# Fitting a minibinder to a helical surface of PTS subunit IIA

How do you cover a patch of methionine, leucine and isoleucine when histidines and charged residues lie right beside it? Burying nonpolar surface is favorable, but a polar group that loses its water usually needs a new partner. This is the problem posed by our target, the PTS lactose/cellobiose transporter subunit IIA from Erysipelotrichales.

Target sequence: METYNDRKTEMIHASMQMISHCGEADKRIHEALKKANQDNFTGIEGLLKEAKEFLNQAHLAQSHIIQTSIEQEEEITLLLFHHAQDIYMTKNTELITAEHLVNLYKKICAVKEACLR

Starting minibinder, 74 residues: QSEFVERLLEALSENPDASLDEILESIEQVAEETGLGEREEELVEMGEEVVEVAKELGDAAAANNVIMQILRAQ

Folding the sequences together gives this model.
Amino acid sequence: METYNDRKTEMIHASMQMISHCGEADKRIHEALKKANQDNFTGIEGLLKEAKEFLNQAHLAQSHIIQTSIEQEEEITLLLFHHAQDIYMTKNTELITAEHLVNLYKKICAVKEACLR
Amino acid sequence: QSEFVERLLEALSENPDASLDEILESIEQVAEETGLGEREEELVEMGEEVVEVAKELGDAAAANNVIMQILRAQ
């Protein structure tokens, strides 16, 4: 059975992993949007897929913390974890929004190409 | 909005290769210079926790990155 201090250290580490994975997703999301804004769609699907994979890793870290809390019948009171959850939710919304924005850039680009004829 | 948040984010951004001791010194120095409300006290405690776990992992870059992301979300 783990001690309370060992569990707290693991929760801090997992919360740091959540935040780190969110940062990696953020880099890919913004790179994809920058490329789309320049009418360059090469590699965008790969970038957004990588971002989703990083957010899935953040979700797994969160799930382990929550599952441990349930198994130990302990409330999660670590403020770092709650900040990590907020960041994760924000990046999930950003990814969904970025997918729609990329599609919009593609439609705009197609209209511009048609008009140049 | 907080002066503490703005100044600490600037200090950490300017020294991305900071050691863990340098990160702690920045947290403490900015806290002393700006004063702390309850929200800023929570941020200091979180930063210190992050640094302590990062010492166990040997990863100052992870601590710097995590703290900056928390500050940016404020």
């Amino acid at each position: 059975m783990e001690t309370y201090n060992d569990r707290k250290t693991e929760m801090i580490h997992a919360s740091m992993q959540m935040i780190s994975h969110c940062g990696e997703a953020d880099k890919r999301i913004h790179e994809a949007l920058k490329k789309a804004n320049q009418d360059n769609f090469t590699g965008i699907e790969g970038l957004l897929k990588e971002a989703k994979e990083f957010l899935n890793q953040a979700h797994l870290a969160q799930s382990h913390i929550i599952q441990t809390s349930i198994e130990q019948e302990e409330e999660i009171t670590l403020l770092l974890f709650h900040h990590a959850q907020d960041i994760y939710m924000t990046k999930n919304t950003e990814l969904i929004t970025a997918e729609h924005l990329v599609n919009l850039y593609k439609k705009i680009c197609a209209v511009k190409e048609a008009c140049l004829r | 909005q907080s002066e503490f948040v703005e100044r600490l984010l600037e200090a950490l951004s300017e020294n991305p290769d900071a050691s863990l001791d340098e990160i702690l010194e920045s947290i403490e120095q900015v806290a002393e210079e700006t004063g702390l409300g309850e929200r800023e006290e929570e941020l200091v405690e979180m930063g210190e926790e992050v640094v302590e776990v990062a010492k166990e992992l040997g990863d100052a870059a992870a601590a710097n990155n995590v703290i900056m992301q928390i500050l940016r979300a404020q």

The binder's third helix lays M46, V50, V53 and L57 across the target, from L79 to H13. Its fourth helix brings V66, Q69 and I70 against target I19.

All structures and binding changes here come from a computer model's assessment of each variant, not from measurement. Each round edits the parent sequence, meaning the best binder so far, and is compared with it.

## The two ends of the interface

Round 1. Does L20V+L57K+A73S make this a weaker binder?

Prediction: Not weaker; stronger, in fact. K57 keeps leucine's contact with target H13 and adds a salt bridge to target E10, although binder E49 loses its bridge to target K8. S73 still rests on target I87 and now hydrogen-bonds to target H83. Position 20 has no steady contact. Either new polar pairing may help, and all three edits enter the parent sequence.

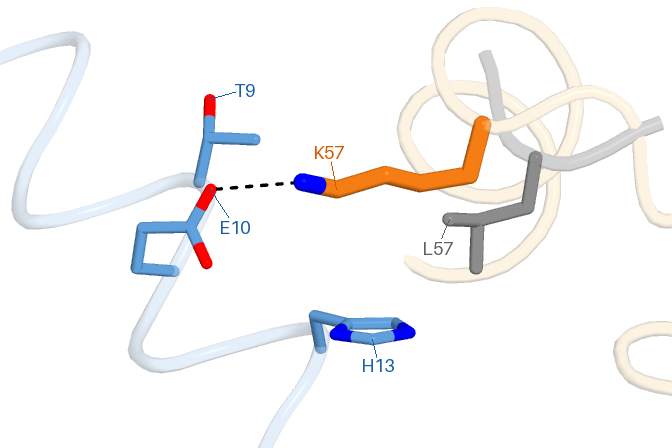
L57K beside target T9, E10 and H13, with the old side chain gray, the new one orange and target residues blue. The close-ups each come from a single predicted structure, whose polar contacts are dashed; the description keeps to bonds found in a majority of the models.

## The third helix and its neighbors

Round 2. What happens to binding if we go with E49K+K57E?

Prediction: It gets far weaker. E49 lay against target I12 and K57 paired with target E10, but the variant cannot be placed reliably. Repulsion between E57 and target E10 is one plausible cause.

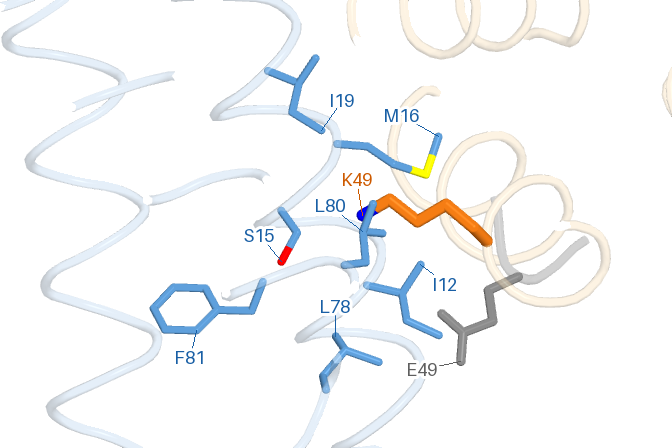
E49K, overlaid on the parent's pose, near target I12, M16 and L80.

Round 3. How would binding shift if the binder took on K57R+V66N?

Prediction: It would likely weaken greatly. Arginine touches target T9 instead of E10 and H13, so keeping the charge does not guarantee the bridge. Polar N66 retains target M16 but gives up I19, to which binder Q69 also loses a hydrogen bond.

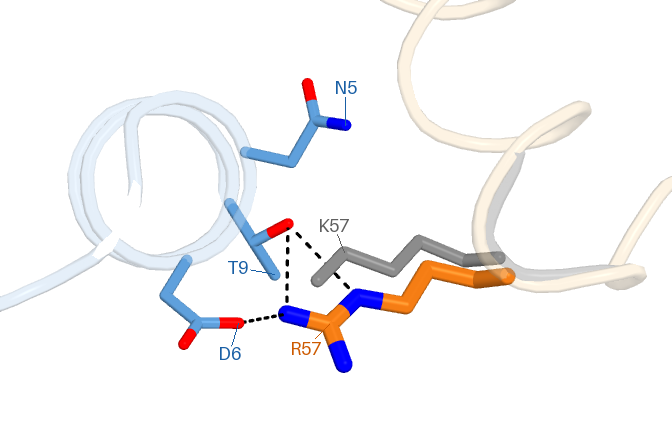
K57R near target N5, D6 and T9, with the parent overlaid on the new pose.

Round 4. Would E49F+V53R weaken binding?

Prediction: Yes, severely. No dependable bound arrangement emerges. E49 touched target I12, while V53 nestled among target T9, I12, H13 and M16, where a long, charged arginine probably fits poorly.

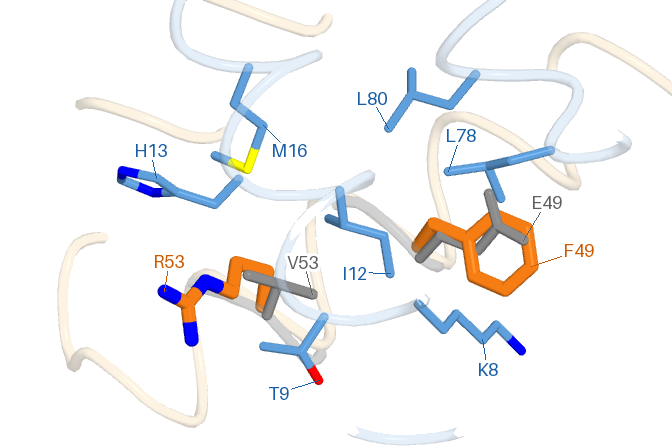
E49F+V53R with target T9, I12, H13 and M16.

Round 5. What if we go with A54G+K57E?

Prediction: Binding gets much weaker. The binder's placement becomes uncertain. A54 only grazed target M16, but glycine may loosen the helix, and an acid again replaces the lysine paired with target E10.

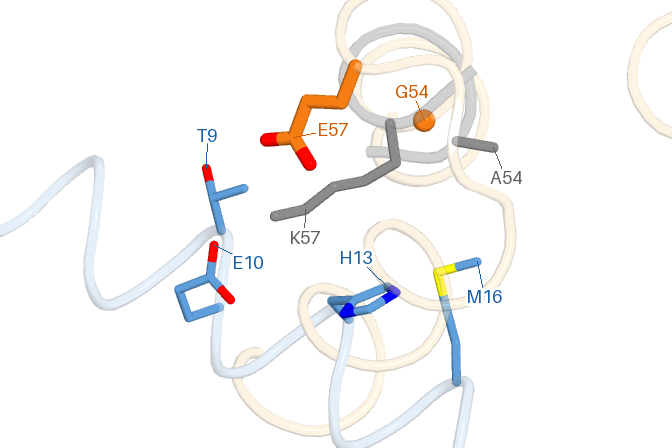
A54G+K57E, overlaid on the parent's pose, near target E10, H13 and M16.

Round 6. How would binding respond to E49Y+A63L?

Prediction: It would probably fall sharply. E49 leaned on target I12 and A63 skimmed target M16. Larger side chains might crowd these spots, but there is no trustworthy complex in which to check.

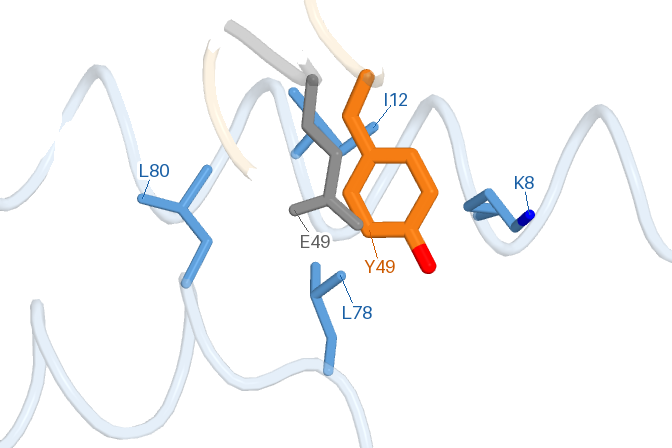
E49Y with target K8, I12, L78 and L80.

Round 7. Is the binder weaker with V53A+E56R+Q69I?

Prediction: Yes, it is weaker. Alanine keeps target I12 but no longer reaches T9, H13 or M16. I69 touches target I19 and G23 without glutamine's hydrogen bonds to their backbone, and binder K57 loses its salt bridge. New hydrogen bonds, including one from R56 to target T9, apparently cannot compensate.

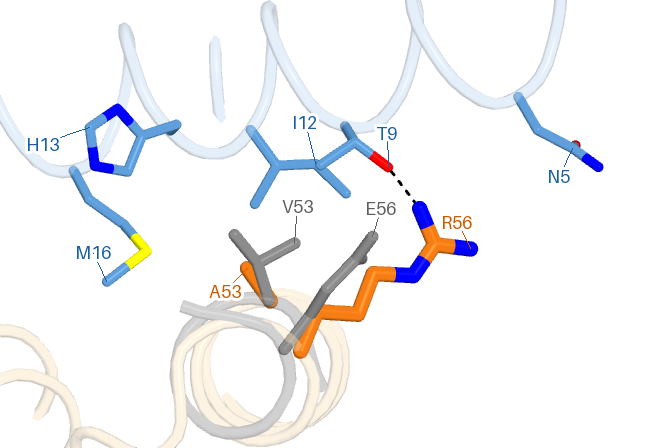
V53A+E56R with target T9, I12, H13 and M16.

## Both helices around target M16 and I19

Round 8. What does T34S+V66A+Q69L do to binding?

Prediction: Binding gets far weaker. The model finds no convincing fit. Position 34 lay outside the interface, so likelier causes are alanine's poorer coverage of target M16 and I19, or leucine's inability to make Q69's hydrogen bonds.

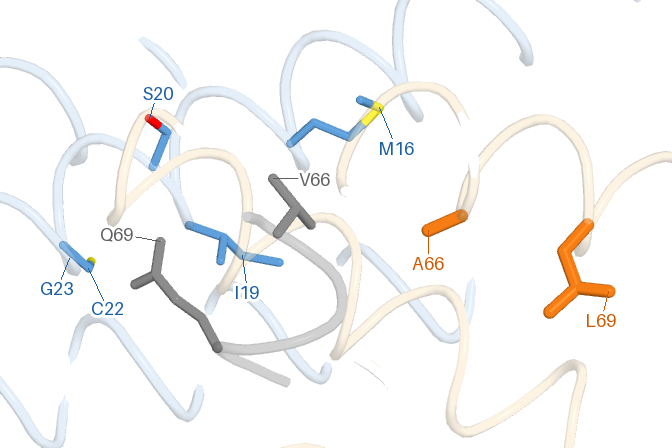
V66A+Q69L, overlaid on the parent's pose, near target M16, I19 and G23.

Round 9. How would binding shift with E49P+E56V+A62G?

Prediction: It would likely weaken a great deal. The docking is unreliable. E49 rested on target I12, while E56 and A62 merely brushed the target. Proline and glycine both tend to destabilize helices, so the damage may be to the binder's fold.

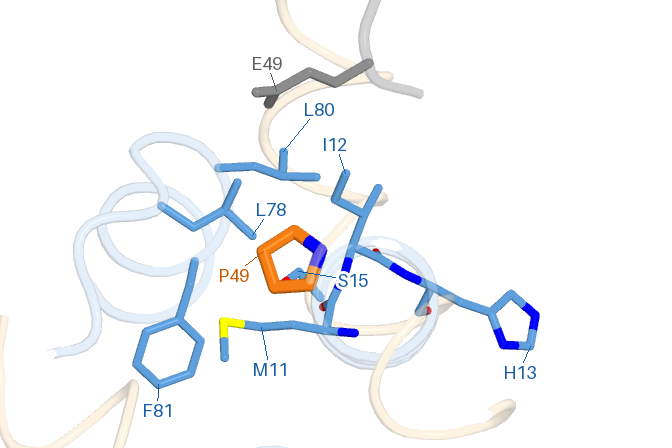
E49P, overlaid on the parent's pose, near target I12, L78 and L80.

Round 10. Does V66S+I70E+S73Y give a weaker binder?

Prediction: Yes, a far weaker one. Its position on the target is unresolved. V66 and I70 covered target I19, a nonpolar surface that probably suits neither serine nor glutamate. Tyrosine may also be too bulky where S73 met target H83.

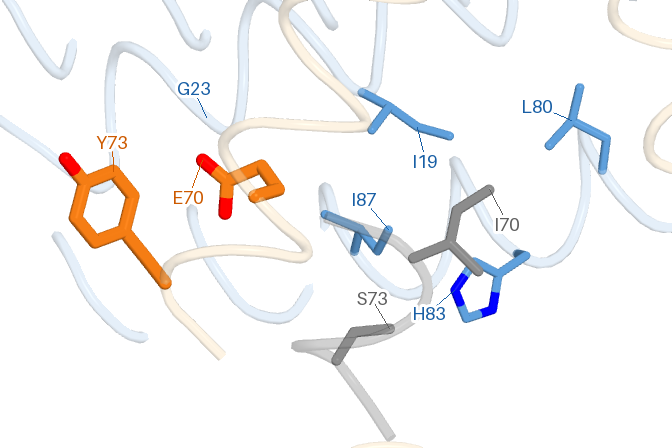
I70E+S73Y, overlaid on the parent's pose, near target I19, H83 and I87.

Round 11. What happens if we choose V50M+K57D+I70S?

Prediction: Binding drops steeply. The binder shifts: M50 adds target I12, D57 leaves target E10 and H13, and S70 trades packing on target I19 and H83 for a backbone hydrogen bond with H13. Binder V53 also loses target T9 and M16, suggesting that the central fit is disrupted.

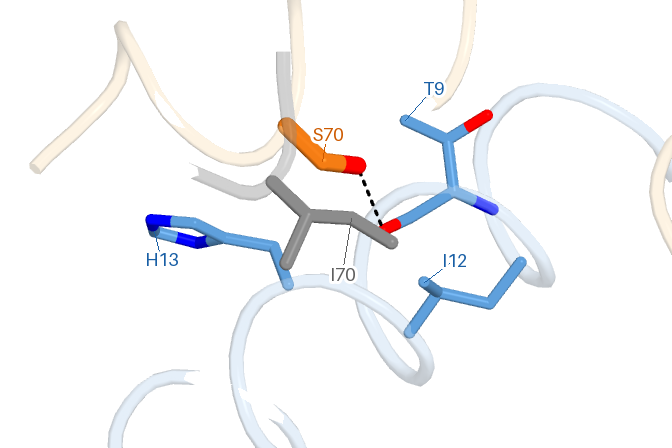
I70S near target T9, I12 and H13, with the parent overlaid on the new pose.

Round 12. How would binding change if the binder took on V53I+E56L+V66I?

Prediction: It would probably be much weaker. Both isoleucines keep the valines' partners, and L56 makes no lasting contact. Yet binder K57 loses its bridge to target E10, and Q69 its hydrogen bond to target I19. Perhaps the added bulk prevents close seating.

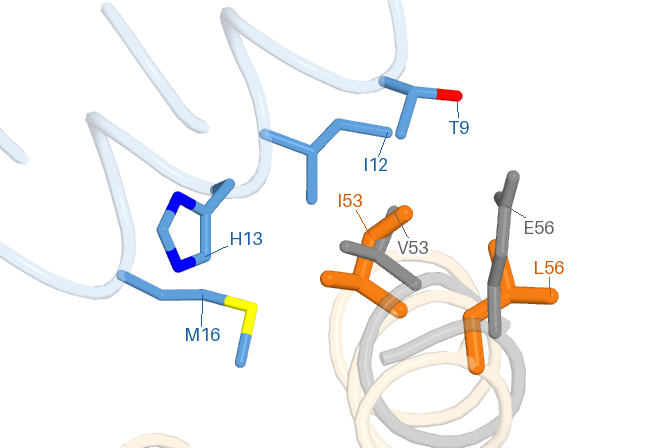
V53I+E56L with target T9, I12, H13 and M16.

## Along target I12

Round 13. Might E41R+E49D+N64H make the binder weaker?

Prediction: No, it makes it stronger. D49 lies against target I12 as glutamate did, positions 41 and 64 have no consistent contact before or after, and binder K57 loses its salt bridge. These contacts do not explain the gain. All three edits join the parent sequence.

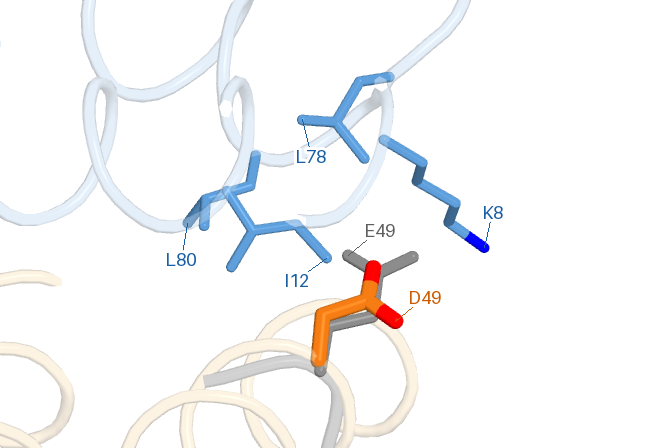
E49D with target K8, I12, L78 and L80.

Round 14. What becomes of binding with V53H+I70F?

Prediction: It gets far weaker. H53 loses target T9, and F70 keeps target H83 but loses I19. Binder Q69's hydrogen bonds disappear too. Rigid rings may fit poorly where branched aliphatic side chains sat.

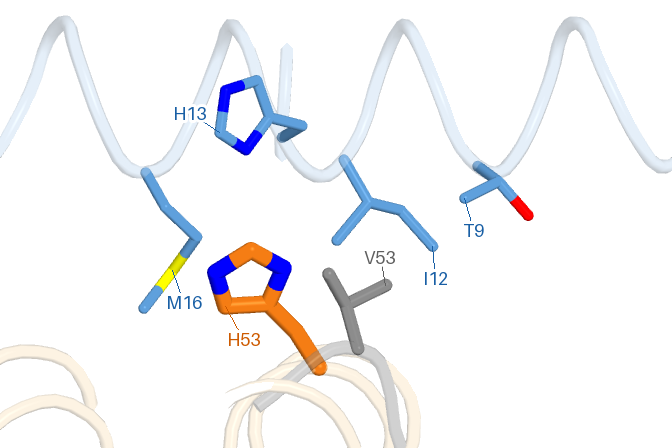
V53H with target T9, I12, H13 and M16.

## Around target I19 and H83

Round 15. How would R39A+V66A shift binding?

Prediction: It would likely weaken. A39 drops arginine's hydrogen bond to target H83. A66 reaches target M16 but no longer I19, and binder Q69 loses its bonds to the target backbone. Alanine may be too short to span this patch.

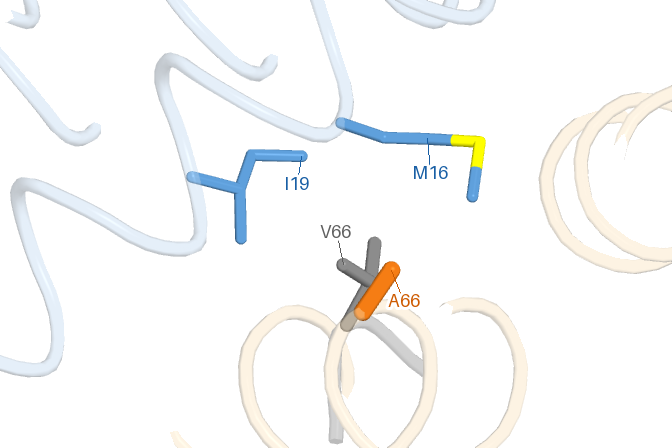
V66A with target M16 and I19.

Round 16. Does R39L+E56K weaken the binder?

Prediction: Not weaker, just about equivalent. L39 gives up the hydrogen bond to target H83, while K56 turns a glancing contact with target T9 into a hydrogen bond. The changes may cancel, or neither may matter much.

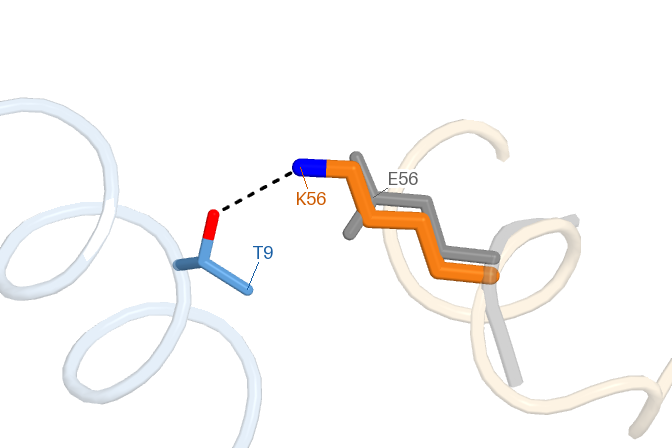
E56K with target T9.

Round 17. What happens to binding if we go with A62L+Q69N?

Prediction: It improves. Leucine settles against target M16, which alanine scarcely reached. The shorter N69 loses the hydrogen bonds to target I19 and G23, but binder N65 gains one to target S20, and K57 regains its bridge to target E10. Better burial of methionine may contribute, though neither edit is tested alone. Both pass into the parent sequence.

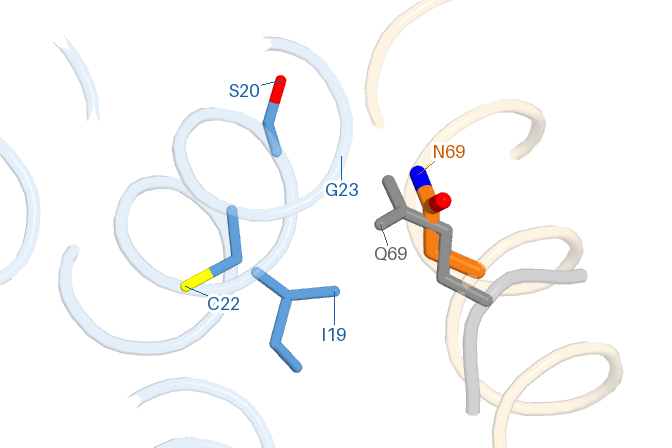
Q69N with target I19, S20, C22 and G23.

Round 18. How would binding shift with M46R+K57E+S73D?

Prediction: It would probably weaken greatly. R46 keeps methionine's partners and hydrogen-bonds to target H83, but brings charge against target L79 and L80. E57 exchanges the salt bridge for a hydrogen bond to target H13, and D73 loses serine's bond to target H83. Poorly placed charges plausibly outweigh the new bonds.

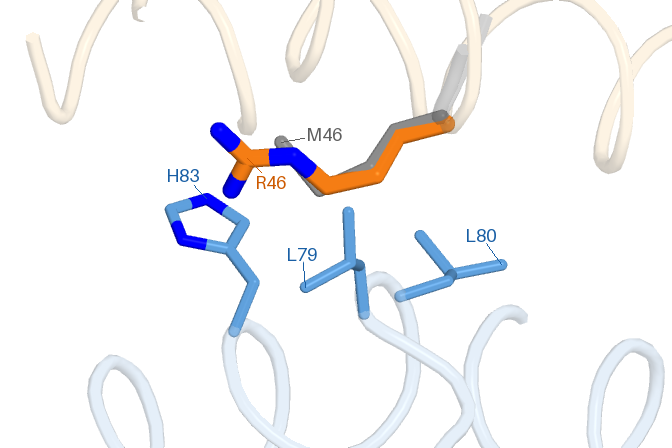
M46R with target L79, L80 and H83.

## The whole interface

The best design comes from round 17 and carries L20V+E41R+E49D+L57K+A62L+N64H+Q69N+A73S. It is predicted to bind far better than the starting design, through a confidently modelled interface.

Final sequence: QSEFVERLLEALSENPDASVDEILESIEQVAEETGLGERERELVEMGEDVVEVAKEKGDAALAHNVIMNILRSQ

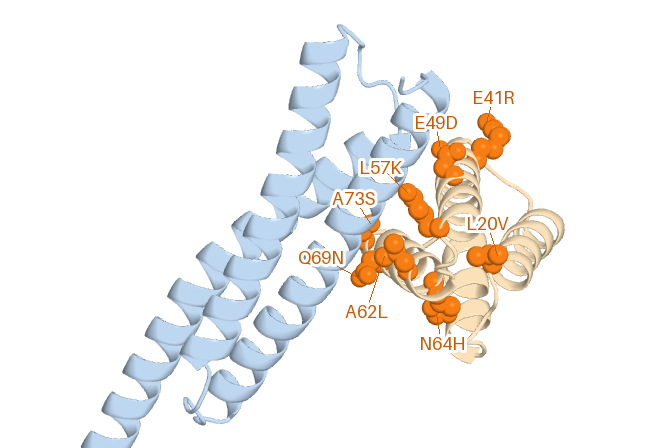
The final complex, with the target pale blue, the binder pale orange and side chains that differ from the start as orange spheres.

What does this target want? The predictions favor a closely fitted nonpolar center. Binder M46 and V50 cover target L80 and its neighbors, V53 sits among target T9, I12, H13 and M16, and L62, V66 and I70 cover target M16 and I19. Valine appears well sized at 53 and 66: every variant replacing either fares worse, though always alongside other edits.

At the rim, the predictions favor lysine at binder position 57 near target E10, aspartate at 49 beside target I12, asparagine at 65 facing target S20, and serine at 73 facing target H83. Individual polar bonds seem negotiable, since one improvement loses K57's bridge and another loses Q69's hydrogen bonds. On the binder, the predictions argue against acids at 57, charges or rings in the nonpolar center, and proline or glycine within the contacting helices.